# Fitting a nanobody to an ArsR-type helix-turn-helix protein

How does a binder cover a greasy patch without stranding the charges around it? That is the problem posed by this HTH arsR-type domain-containing protein from an unclassified Spirochaetota bacterium, whose helices present methionine, valine and isoleucine alongside lysine and glutamate.

Target sequence: MVQNKLAKVEEGAALLKALSHPVRLLILKTLMKEKCNVTNLEKISGLSQSGVSQHLRILRLSGIIEAQRDGKEICYKIINPMSVKVIEVLCSGSN

Starting nanobody: QVQLQESGGGLVQAGGSLRLSCAVSGSTSDIFAMDWYRQAPGKQRELVASLYTNGGTNYADSVKGRFTITRDNAKNTVYLQMNSLKPEDTAVYYCHARAWPDDGSFGTDHYWGQGTQVTVSS

A model of the two together, with the target as the first chain:
């Protein structure tokens, strides 16, 4: 029982660590409305393709997003529902 | 700006079905979620269902298995299929959109329809 509680806290900490970067937060916000490609994320983030790809790799290896080929493009999908809840909490204020 | 227009409400007997529609127009590119809310007389407005633009869904426990939220992208219309209706489902149902702000700030823009009455008789 203690080990299960510690494992859940460790999962939460790992999620927060993976999300702890402006570019990765921006990627998740974008993926909540669409599932597509690195070029759009380059424009939004101001990073090179390799810079965006590094952040996508972190999110993918952390189990937050999944890559899927859609024709000639690679598209990404959020697969961790808690990450969506974190974004919503961070963005709950009105402009 | 986003405009939302509900339709499909009405009077139905318990056990029956209705499908609500919400036509979505205006500047829709930043919408990340569409929601249905309801407000029964004397009660607070409550979330019924959510559909994220990426396909994810969420439902209130009181409607799970009976209600289904869907979207027709060609028509820019969101639906709430309501089956096995009960008198406690009687409420004004509101379409709601959540969008990321145009200026890139942290925050959420909220848009509401005018509501459509659903009345479920015994």
């Amino acid at each position: 029982m203690v080990q299960n509680k510690l494992a859940k806290v460790e999962e939460g900490a790992a999620l927060l660590k993976a999300l702890s970067h402006p570019v990765r937060l921006l990627i998740l916000k974008t993926l909540m409305k669409e599932k597509c490609n690195v070029t759009n994320l380059e424009k939004i983030s101001g990073l090179s393709q390799s810079g965006v790809s590094q952040h996508l790799r972190i999110l993918r290896l952390s189990g937050i997003i999944e890559a899927q080929r859609d024709g000639k493009e690679i598209c990404y999908k959020i697969i961790n529902p808690m990450s969506v809840k974190v974004i919503e909490v961070l963005c709950s204020g009105s402009n | 700006q986003v405009q939302l227009q509900e339709s499909g409400g009405g009077l139905v007997q318990a056990g029956g079905s209705l499908r609500l529609s919400c036509a979505v127009s205006g500047s829709t590119s930043d919408i990340f979620a569409m929601d249905w809310y309801r407000q029964a007389p004397g009660k607070q407005r409550e979330l019924v269902a959510s559909l994220y633009t990426n396909g994810g869904t969420n439902y209130a426990d009181s409607v799970k298995g009976r209600f289904t939220i869907t979207r027709d992208n060609a028509k820019n219309t969101v639906y709430l299929q309501m089956n096995s209706l009960k008198p406690e489902d009687t409420a004004v149902y509101y379409c709601h959109a959540r969008a990321w702000p145009d200026d890139g700030s942290f925050g959420t823009d909220h848009y509401w329809g005018q509501g459509t009455q659903v009345t479920v008789s015994s």

All structures and binding outcomes here are computed predictions, not laboratory measurements. Residues are numbered sequentially along each chain, not by an antibody scheme.

At the start, all three binding loops engage. Asp30 in CDR1 forms a salt bridge with target Lys33, and Tyr52 in CDR2 hydrogen-bonds to target Glu88. In CDR3, Arg98 pairs with that same glutamate, while Trp100 lies against target Lys29, Met32, Ile87 and Cys91. Each variant makes one or more swaps in the best design so far, the incumbent, and is compared with it.

## 1. What do Thr53Ser, Trp100Phe and Thr108Ser do together?

Result: The variant underperforms the starting design in silico.

Each swap trims an interface residue: Thr53 in CDR2 rests against target Lys33, while Trp100 and Thr108 in CDR3 hydrogen-bond to the backbones of target Lys29 and Cys91, respectively. No reliable pose emerges, and the blame cannot be divided.

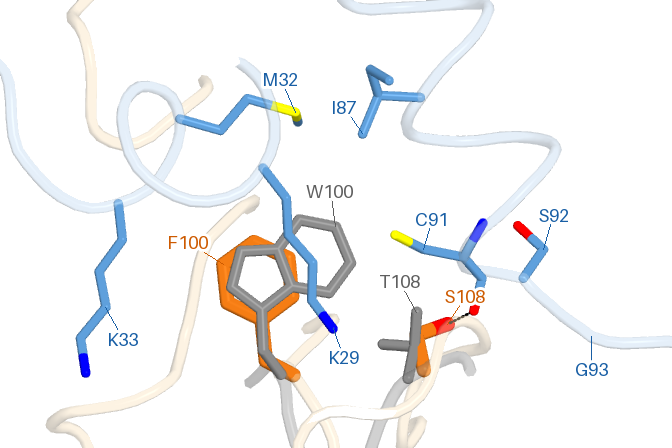
Trp100Phe and Thr108Ser, with old side chains in gray, new ones in orange, and target residues including Lys29, Met32 and Cys91 in blue. Dashes in these pictures mark polar contacts in a single prediction; only those that persist from model to model count as bonds in the text.

## 2. What does Trp100Phe do alone?

Result: It also underperforms in silico.

Phenylalanine stays aromatic but is smaller and lacks the ring NH that tryptophan offers to the backbone of target Lys29. That bond may matter in the starting loop, though the variant's placement is too uncertain to tell.

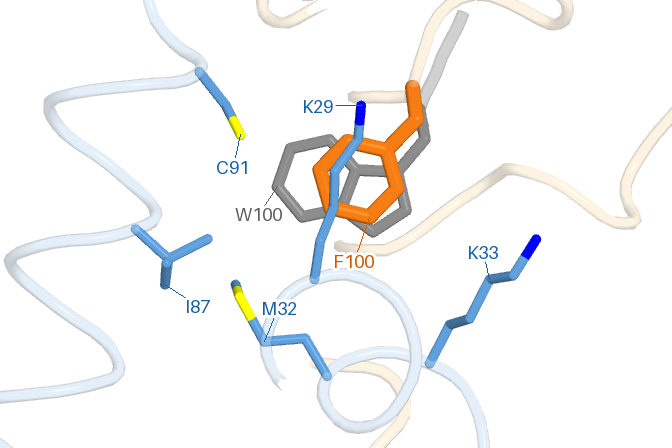
Trp100Phe with target Lys29, Met32, Lys33, Ile87 and Cys91.

## 3. And Thr108Ser alone?

Result: The starting design outperforms this variant in silico.

Serine keeps the backbone and hydroxyl with which Thr108 hydrogen-bonds to target Cys91, yet the complex is no longer predicted with confidence. Threonine's methyl group may help orient this part of the starting loop.

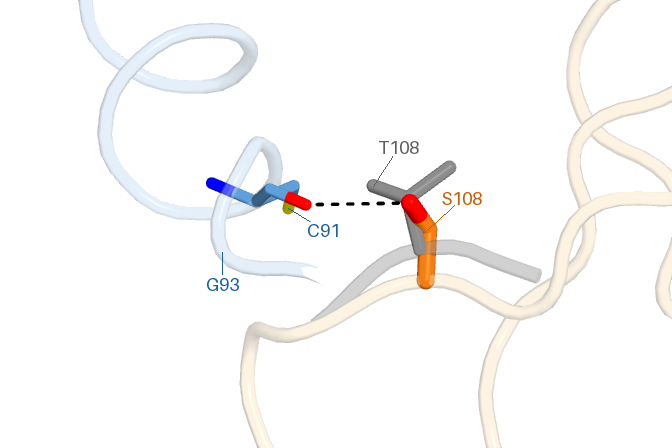
Thr108Ser beside target Cys91 and Gly93.

## 4. How do Tyr52Pro, Trp100Val and Phe106Leu fare?

Result: In silico, the trio underperforms the incumbent.

The binder gives up the rings of Tyr52, against target Met32, Val84 and Glu88, and of Trp100 and Phe106, both against target Cys91. Lost surface and hydrogen bonds are plausible causes, but there is no dependable pose to inspect.

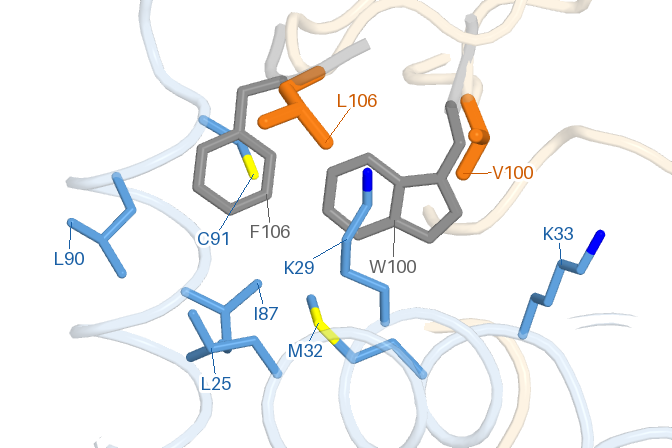
Trp100Val and Phe106Leu laid onto the earlier design's pose, near target Leu25, Met32, Ile87 and Cys91.

## 5. What happens with Gly104Phe?

Result: This swap underperforms in silico.

Gly104 in CDR3 has no lasting contact with the target. Phenylalanine adds bulk and restricts the backbone, and the variant cannot be placed with confidence, so contacts do not explain the loss.

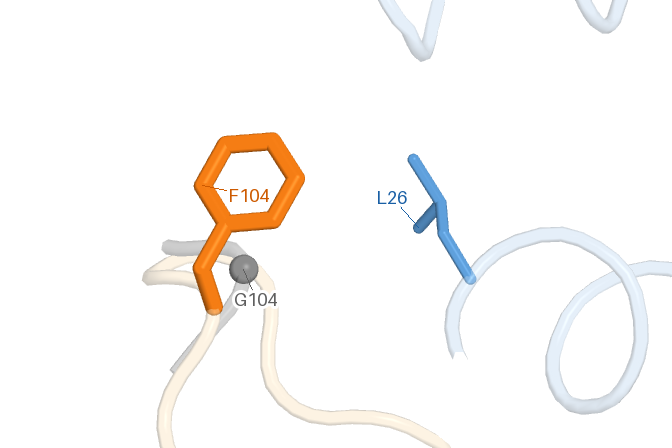
Gly104Phe laid onto the earlier design's pose, with target Leu26.

## 6. What about Ile31Asn, Thr53Val and Phe106Pro?

Result: The combination underperforms in silico, leaving the starting design as incumbent.

Ile31 in CDR1 only grazes target Lys33, Thr53 leans on that lysine, and Phe106 meets target Cys91. The swaps add polarity, remove a hydroxyl and replace an aromatic ring with rigid proline. With no trustworthy pose, any could be responsible.

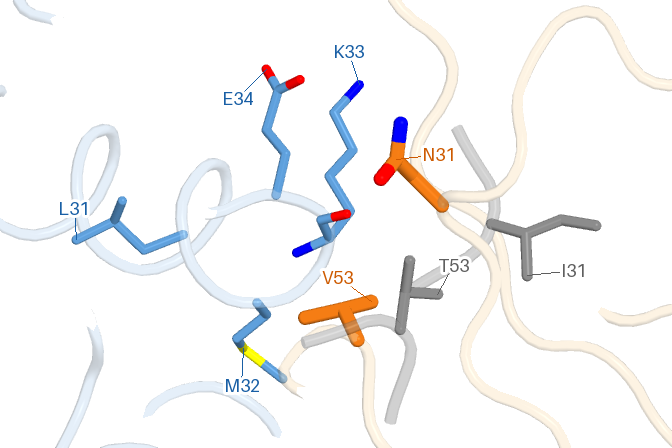
Thr53Val and Ile31Asn laid onto the earlier design's pose, near target Leu31, Met32, Lys33 and Glu34.

## 7. What comes of combining Gly104Phe, Gly107Arg and Thr108Ser?

Result: This variant outperforms the start in silico, and all three swaps carry forward.

CDR3 redistributes its contacts. Phe104 reaches the hydrophobic target residues Leu26 and Ile44, and Arg107 lies against target Ser94, whereas glycine only brushed target Cys91. Ser108 loses threonine's hydrogen bonds and keeps just a light touch. Elsewhere, binder Phe106 gains target Leu25, and the backbones of binder Asp102 and Asp103 hydrogen-bond to target Lys29 as Trp100 loses its bond there.

Gly104Phe and Thr108Ser each underperformed alone, and Gly107Arg is never tried alone. The gain could come from the arginine or from the swaps reshaping the loop together.

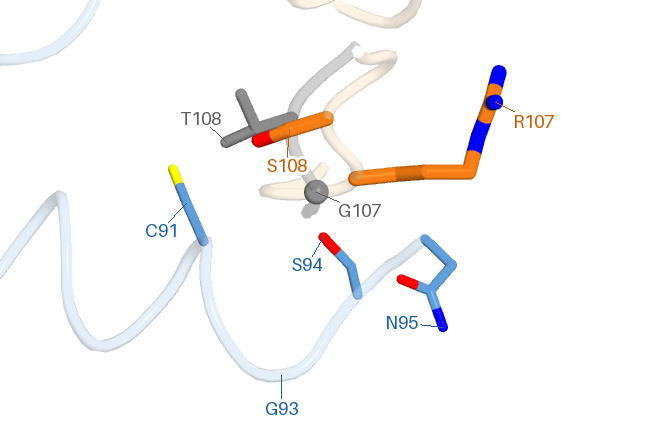
Thr108Ser and Gly107Arg with target Cys91, Gly93, Ser94 and Asn95.

## 8. What does the charge reversal Arg107Glu do?

Result: It underperforms the new incumbent by a wide margin in silico.

Arg107 touches target Ser94, near the end of the chain, and with glutamate no convincing pose remains. Negative charge may be unwelcome in a loop that already carries Asp102 and Asp103, although the arginine has no salt bridge with the target to lose.

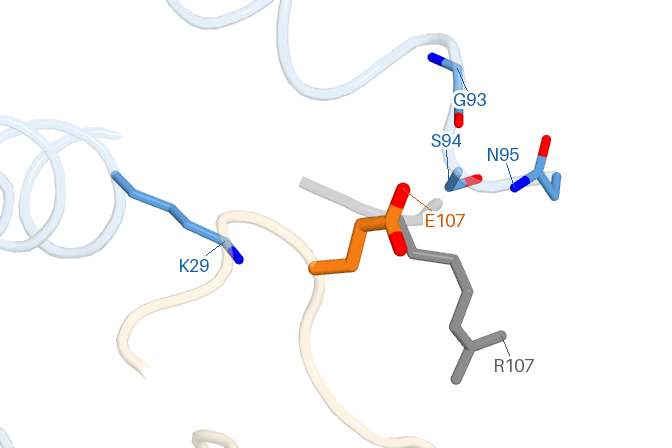
Arg107Glu with target Lys29, Gly93, Ser94 and Asn95.

## 9. How does Thr53Ile compare?

Result: The incumbent far outperforms it in silico.

Thr53 sits against target Lys33. Isoleucine keeps the branched shape but is larger and wholly nonpolar. Crowding is one possible explanation, though the predicted arrangement is too uncertain to confirm it.

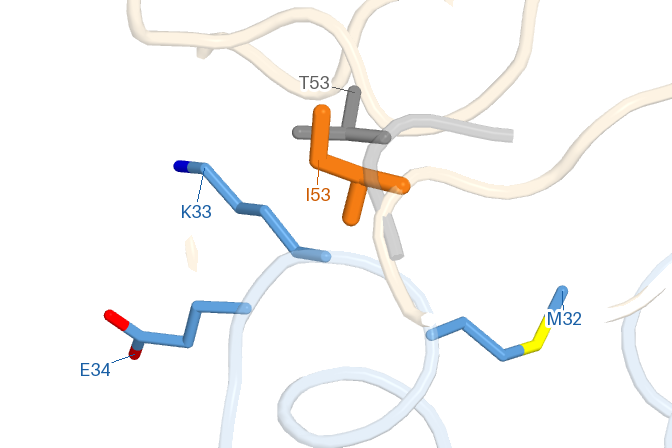
Thr53Ile near target Met32, Lys33 and Glu34.

## 10. What is the effect of Pro101Val?

Result: The variant outperforms the incumbent in silico and takes its place.

Neither residue at this CDR3 position makes steady contact with the target, and a backbone hydrogen bond from binder Phe106 to target Ser94 disappears. The contacts do not explain the gain. Removing proline's backbone constraint may let the loop settle more comfortably.

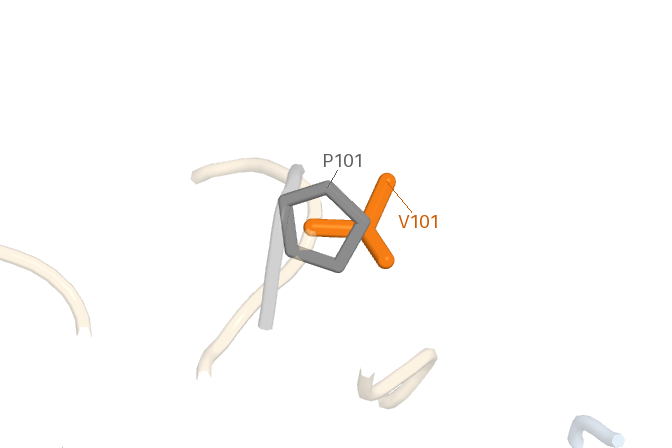
Pro101Val, with no target residue close enough to be drawn.

## 11. Where do Asp103Arg, Phe104Tyr and Phe106Tyr lead?

Result: Together they underperform heavily in silico.

In the incumbent, Asp103 and Phe104 both touch target Ile44, while Phe106 nestles among target Leu25, Lys29, Ile87, Leu90 and Cys91. Tyrosine hydroxyls could be costly to bury in such greasy surroundings, and arginine could repel target Lys29. No swap is isolated, and no credible pose is available to check either idea.

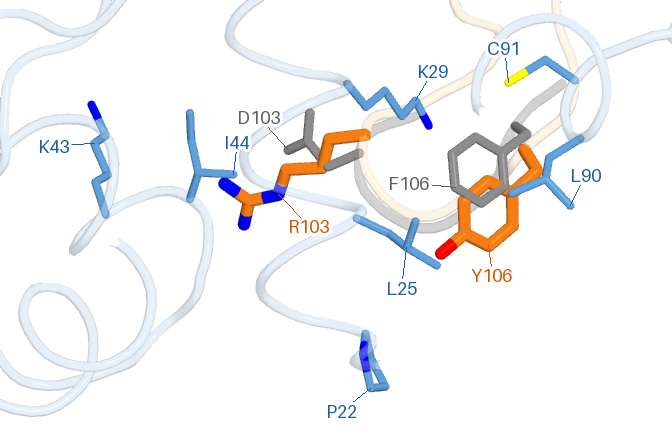
Phe106Tyr and Asp103Arg with target residues including Leu25, Lys29, Ile44 and Leu90.

## 12. What changes with Asp103Asn?

Result: The variant is about level in silico, so Asp103 stays.

Asparagine has nearly the same shape and keeps both the backbone hydrogen bond to target Lys29 and the contact with target Ile44. Neither requires a negative charge, which may explain the tie.

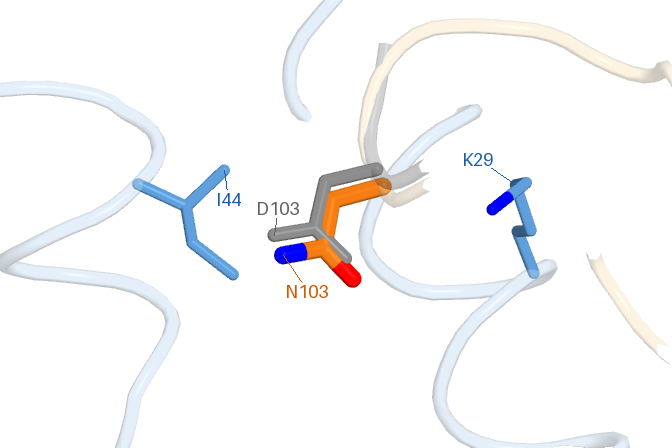
Asp103Asn beside target Lys29 and Ile44.

## 13. How does Trp100Phe fare in the present loop?

Result: This time it outperforms the incumbent in silico and is carried forward.

Tryptophan's hydrogen bond to the backbone of target Lys29, seen again in the incumbent, is lost. Phe100 still touches target Lys29, Met32, Ile87 and Cys91, and adds Lys33. That lysine also gains a salt bridge with binder Asp103 and close contact with binder Asp30. In CDR2, Tyr52 leaves target Met32, and Asn54 loses its hydrogen bonds to the target backbone.

The same swap underperformed in variant 2, so its effect depends on the other CDR3 changes. Perhaps the smaller ring lets the remodelled loop close around target Lys33.

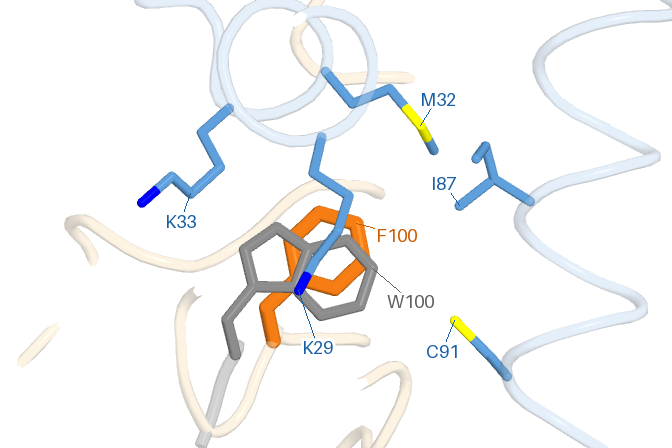
Trp100Phe among target Lys29, Met32, Lys33, Ile87 and Cys91.

## 14. What does Thr53Asp bring?

Result: In silico, it falls far short, underperforming the incumbent.

Aspartate still touches target Lys33 but forms no salt bridge with it. Binder Ser29, Tyr52 and Asn54 recover earlier contacts, while Phe100 loses target Met32 and Lys33, and binder Asp30 no longer presses against that lysine. The trade appears unfavorable, and nearby target Glu34 may also repel the new charge.

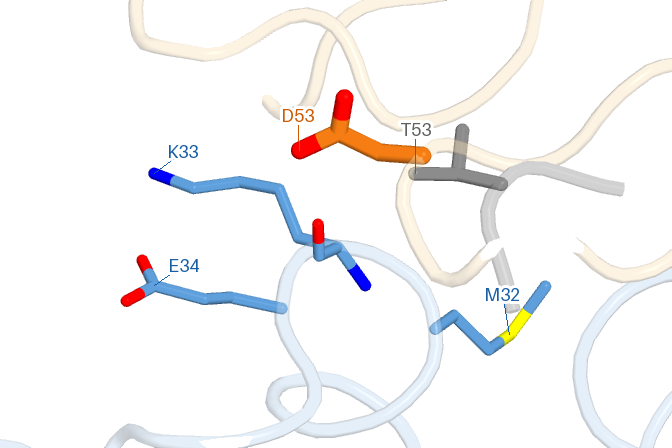
Thr53Asp with target Met32, Lys33 and Glu34.

## 15. How do Phe32Tyr, Thr53Pro and Arg107Lys compare?

Result: They roughly match the incumbent in silico and are not kept.

Tyr32 in CDR1 preserves the contact with target Met32. Pro53 touches target Met32 as well as Lys33, and Lys107, like the arginine before it, only skims target Ser94 and Asn95. Binder Asn54 gains a hydrogen bond to the backbone of target Ile78. In this combination, at least, position 53 manages without a hydroxyl.

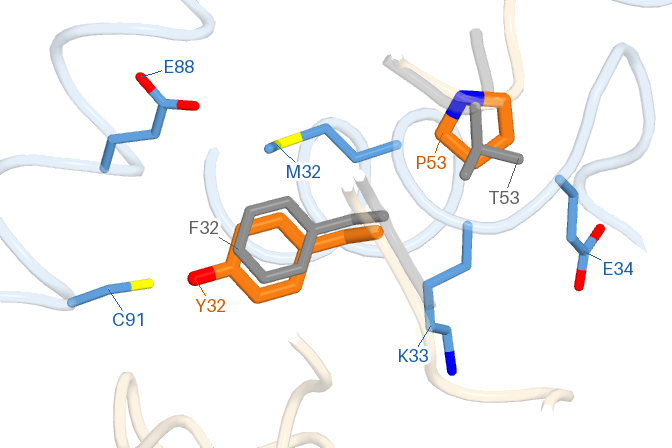
Thr53Pro and Phe32Tyr with target residues including Met32, Lys33 and Glu88.

## 16. What follows from Ser105Thr?

Result: The two designs are about even in silico, and Ser105 remains.

This CDR3 residue hydrogen-bonds to target Lys29 through its backbone. Threonine does the same, so the extra methyl group seems to matter little.

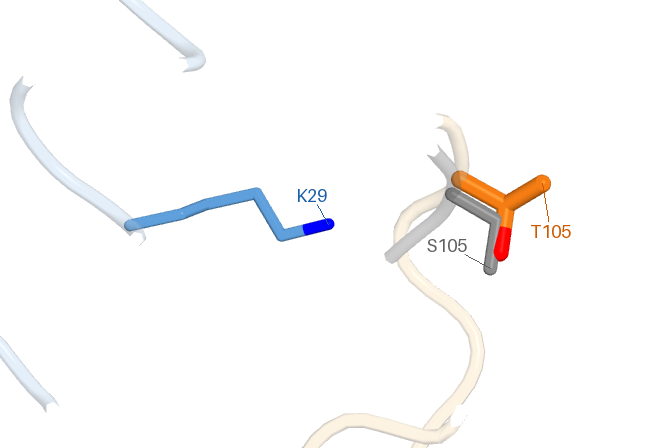
Ser105Thr beside target Lys29.

## 17. What does Ser29Gly do?

Result: Little changes in silico, and the incumbent stands.

Binder Ser29 in CDR1 makes only glancing contact with target Lys33, as does glycine, suggesting that the side chain contributes little.

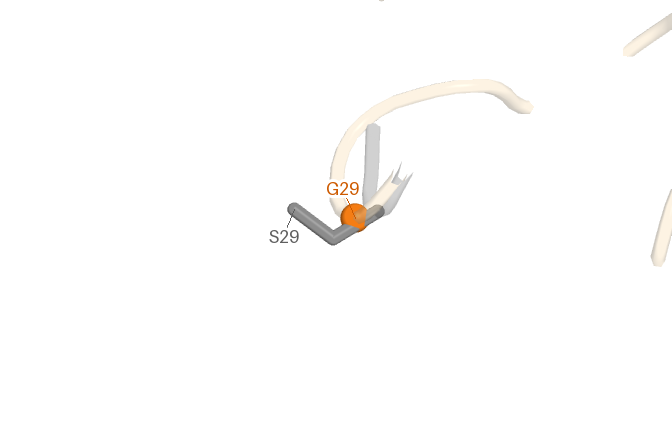
Ser29Gly, with no target residue near enough to be drawn.

## What this target wants from a binder

The best design is variant 13, carrying Trp100Phe, Pro101Val, Gly104Phe, Gly107Arg and Thr108Ser. It far outperforms the start in silico, although its interface is predicted with only moderate confidence.

Final sequence: QVQLQESGGGLVQAGGSLRLSCAVSGSTSDIFAMDWYRQAPGKQRELVASLYTNGGTNYADSVKGRFTITRDNAKNTVYLQMNSLKPEDTAVYYCHARAFVDDFSFRSDHYWGQGTQVTVSS

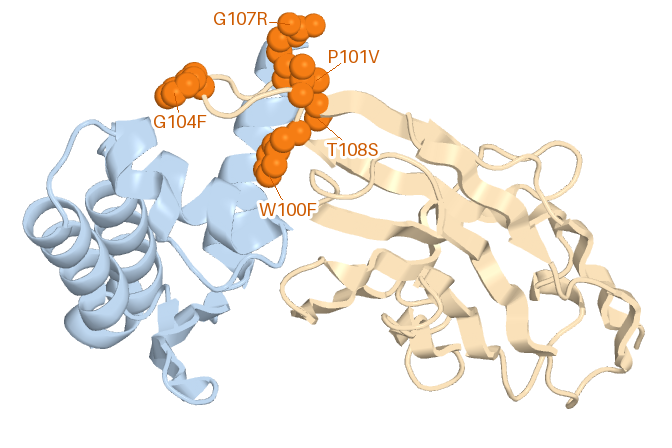
The whole final complex, with the target in pale blue, the binder in pale orange and side chains that differ from the start as orange spheres.

The predictions favor a CDR3 that spreads nonpolar rings across the helices. Phe100 covers target Met32, Ile87 and Cys91, Phe104 reaches target Leu26 and Ile44, and Phe106 lies against target Leu25, Ile87, Leu90 and Cys91. Binder Phe32 adds another ring at target Met32.

They also favor polar partners for the surrounding charges. Binder Asp30 and Asp103 pair with target Lys33, binder Arg98 and Tyr52 engage target Glu88, and the binder backbone at 102, 103 and 105 hydrogen-bonds to target Lys29. Asp30 and Arg98 are never swapped, so their roles rest on modelled contacts alone.

Binder position 53 appears to suit a compact, uncharged residue, 107 a positive one, and 101 valine over proline. The predictions argue against isoleucine or aspartate at 53, glutamate at 107, and arginine at 103 combined with tyrosines at 104 and 106. These preferences depend on context: three of the five retained swaps underperform when made alone in the starting nanobody, so a rejected swap can be worth revisiting once its loop has changed.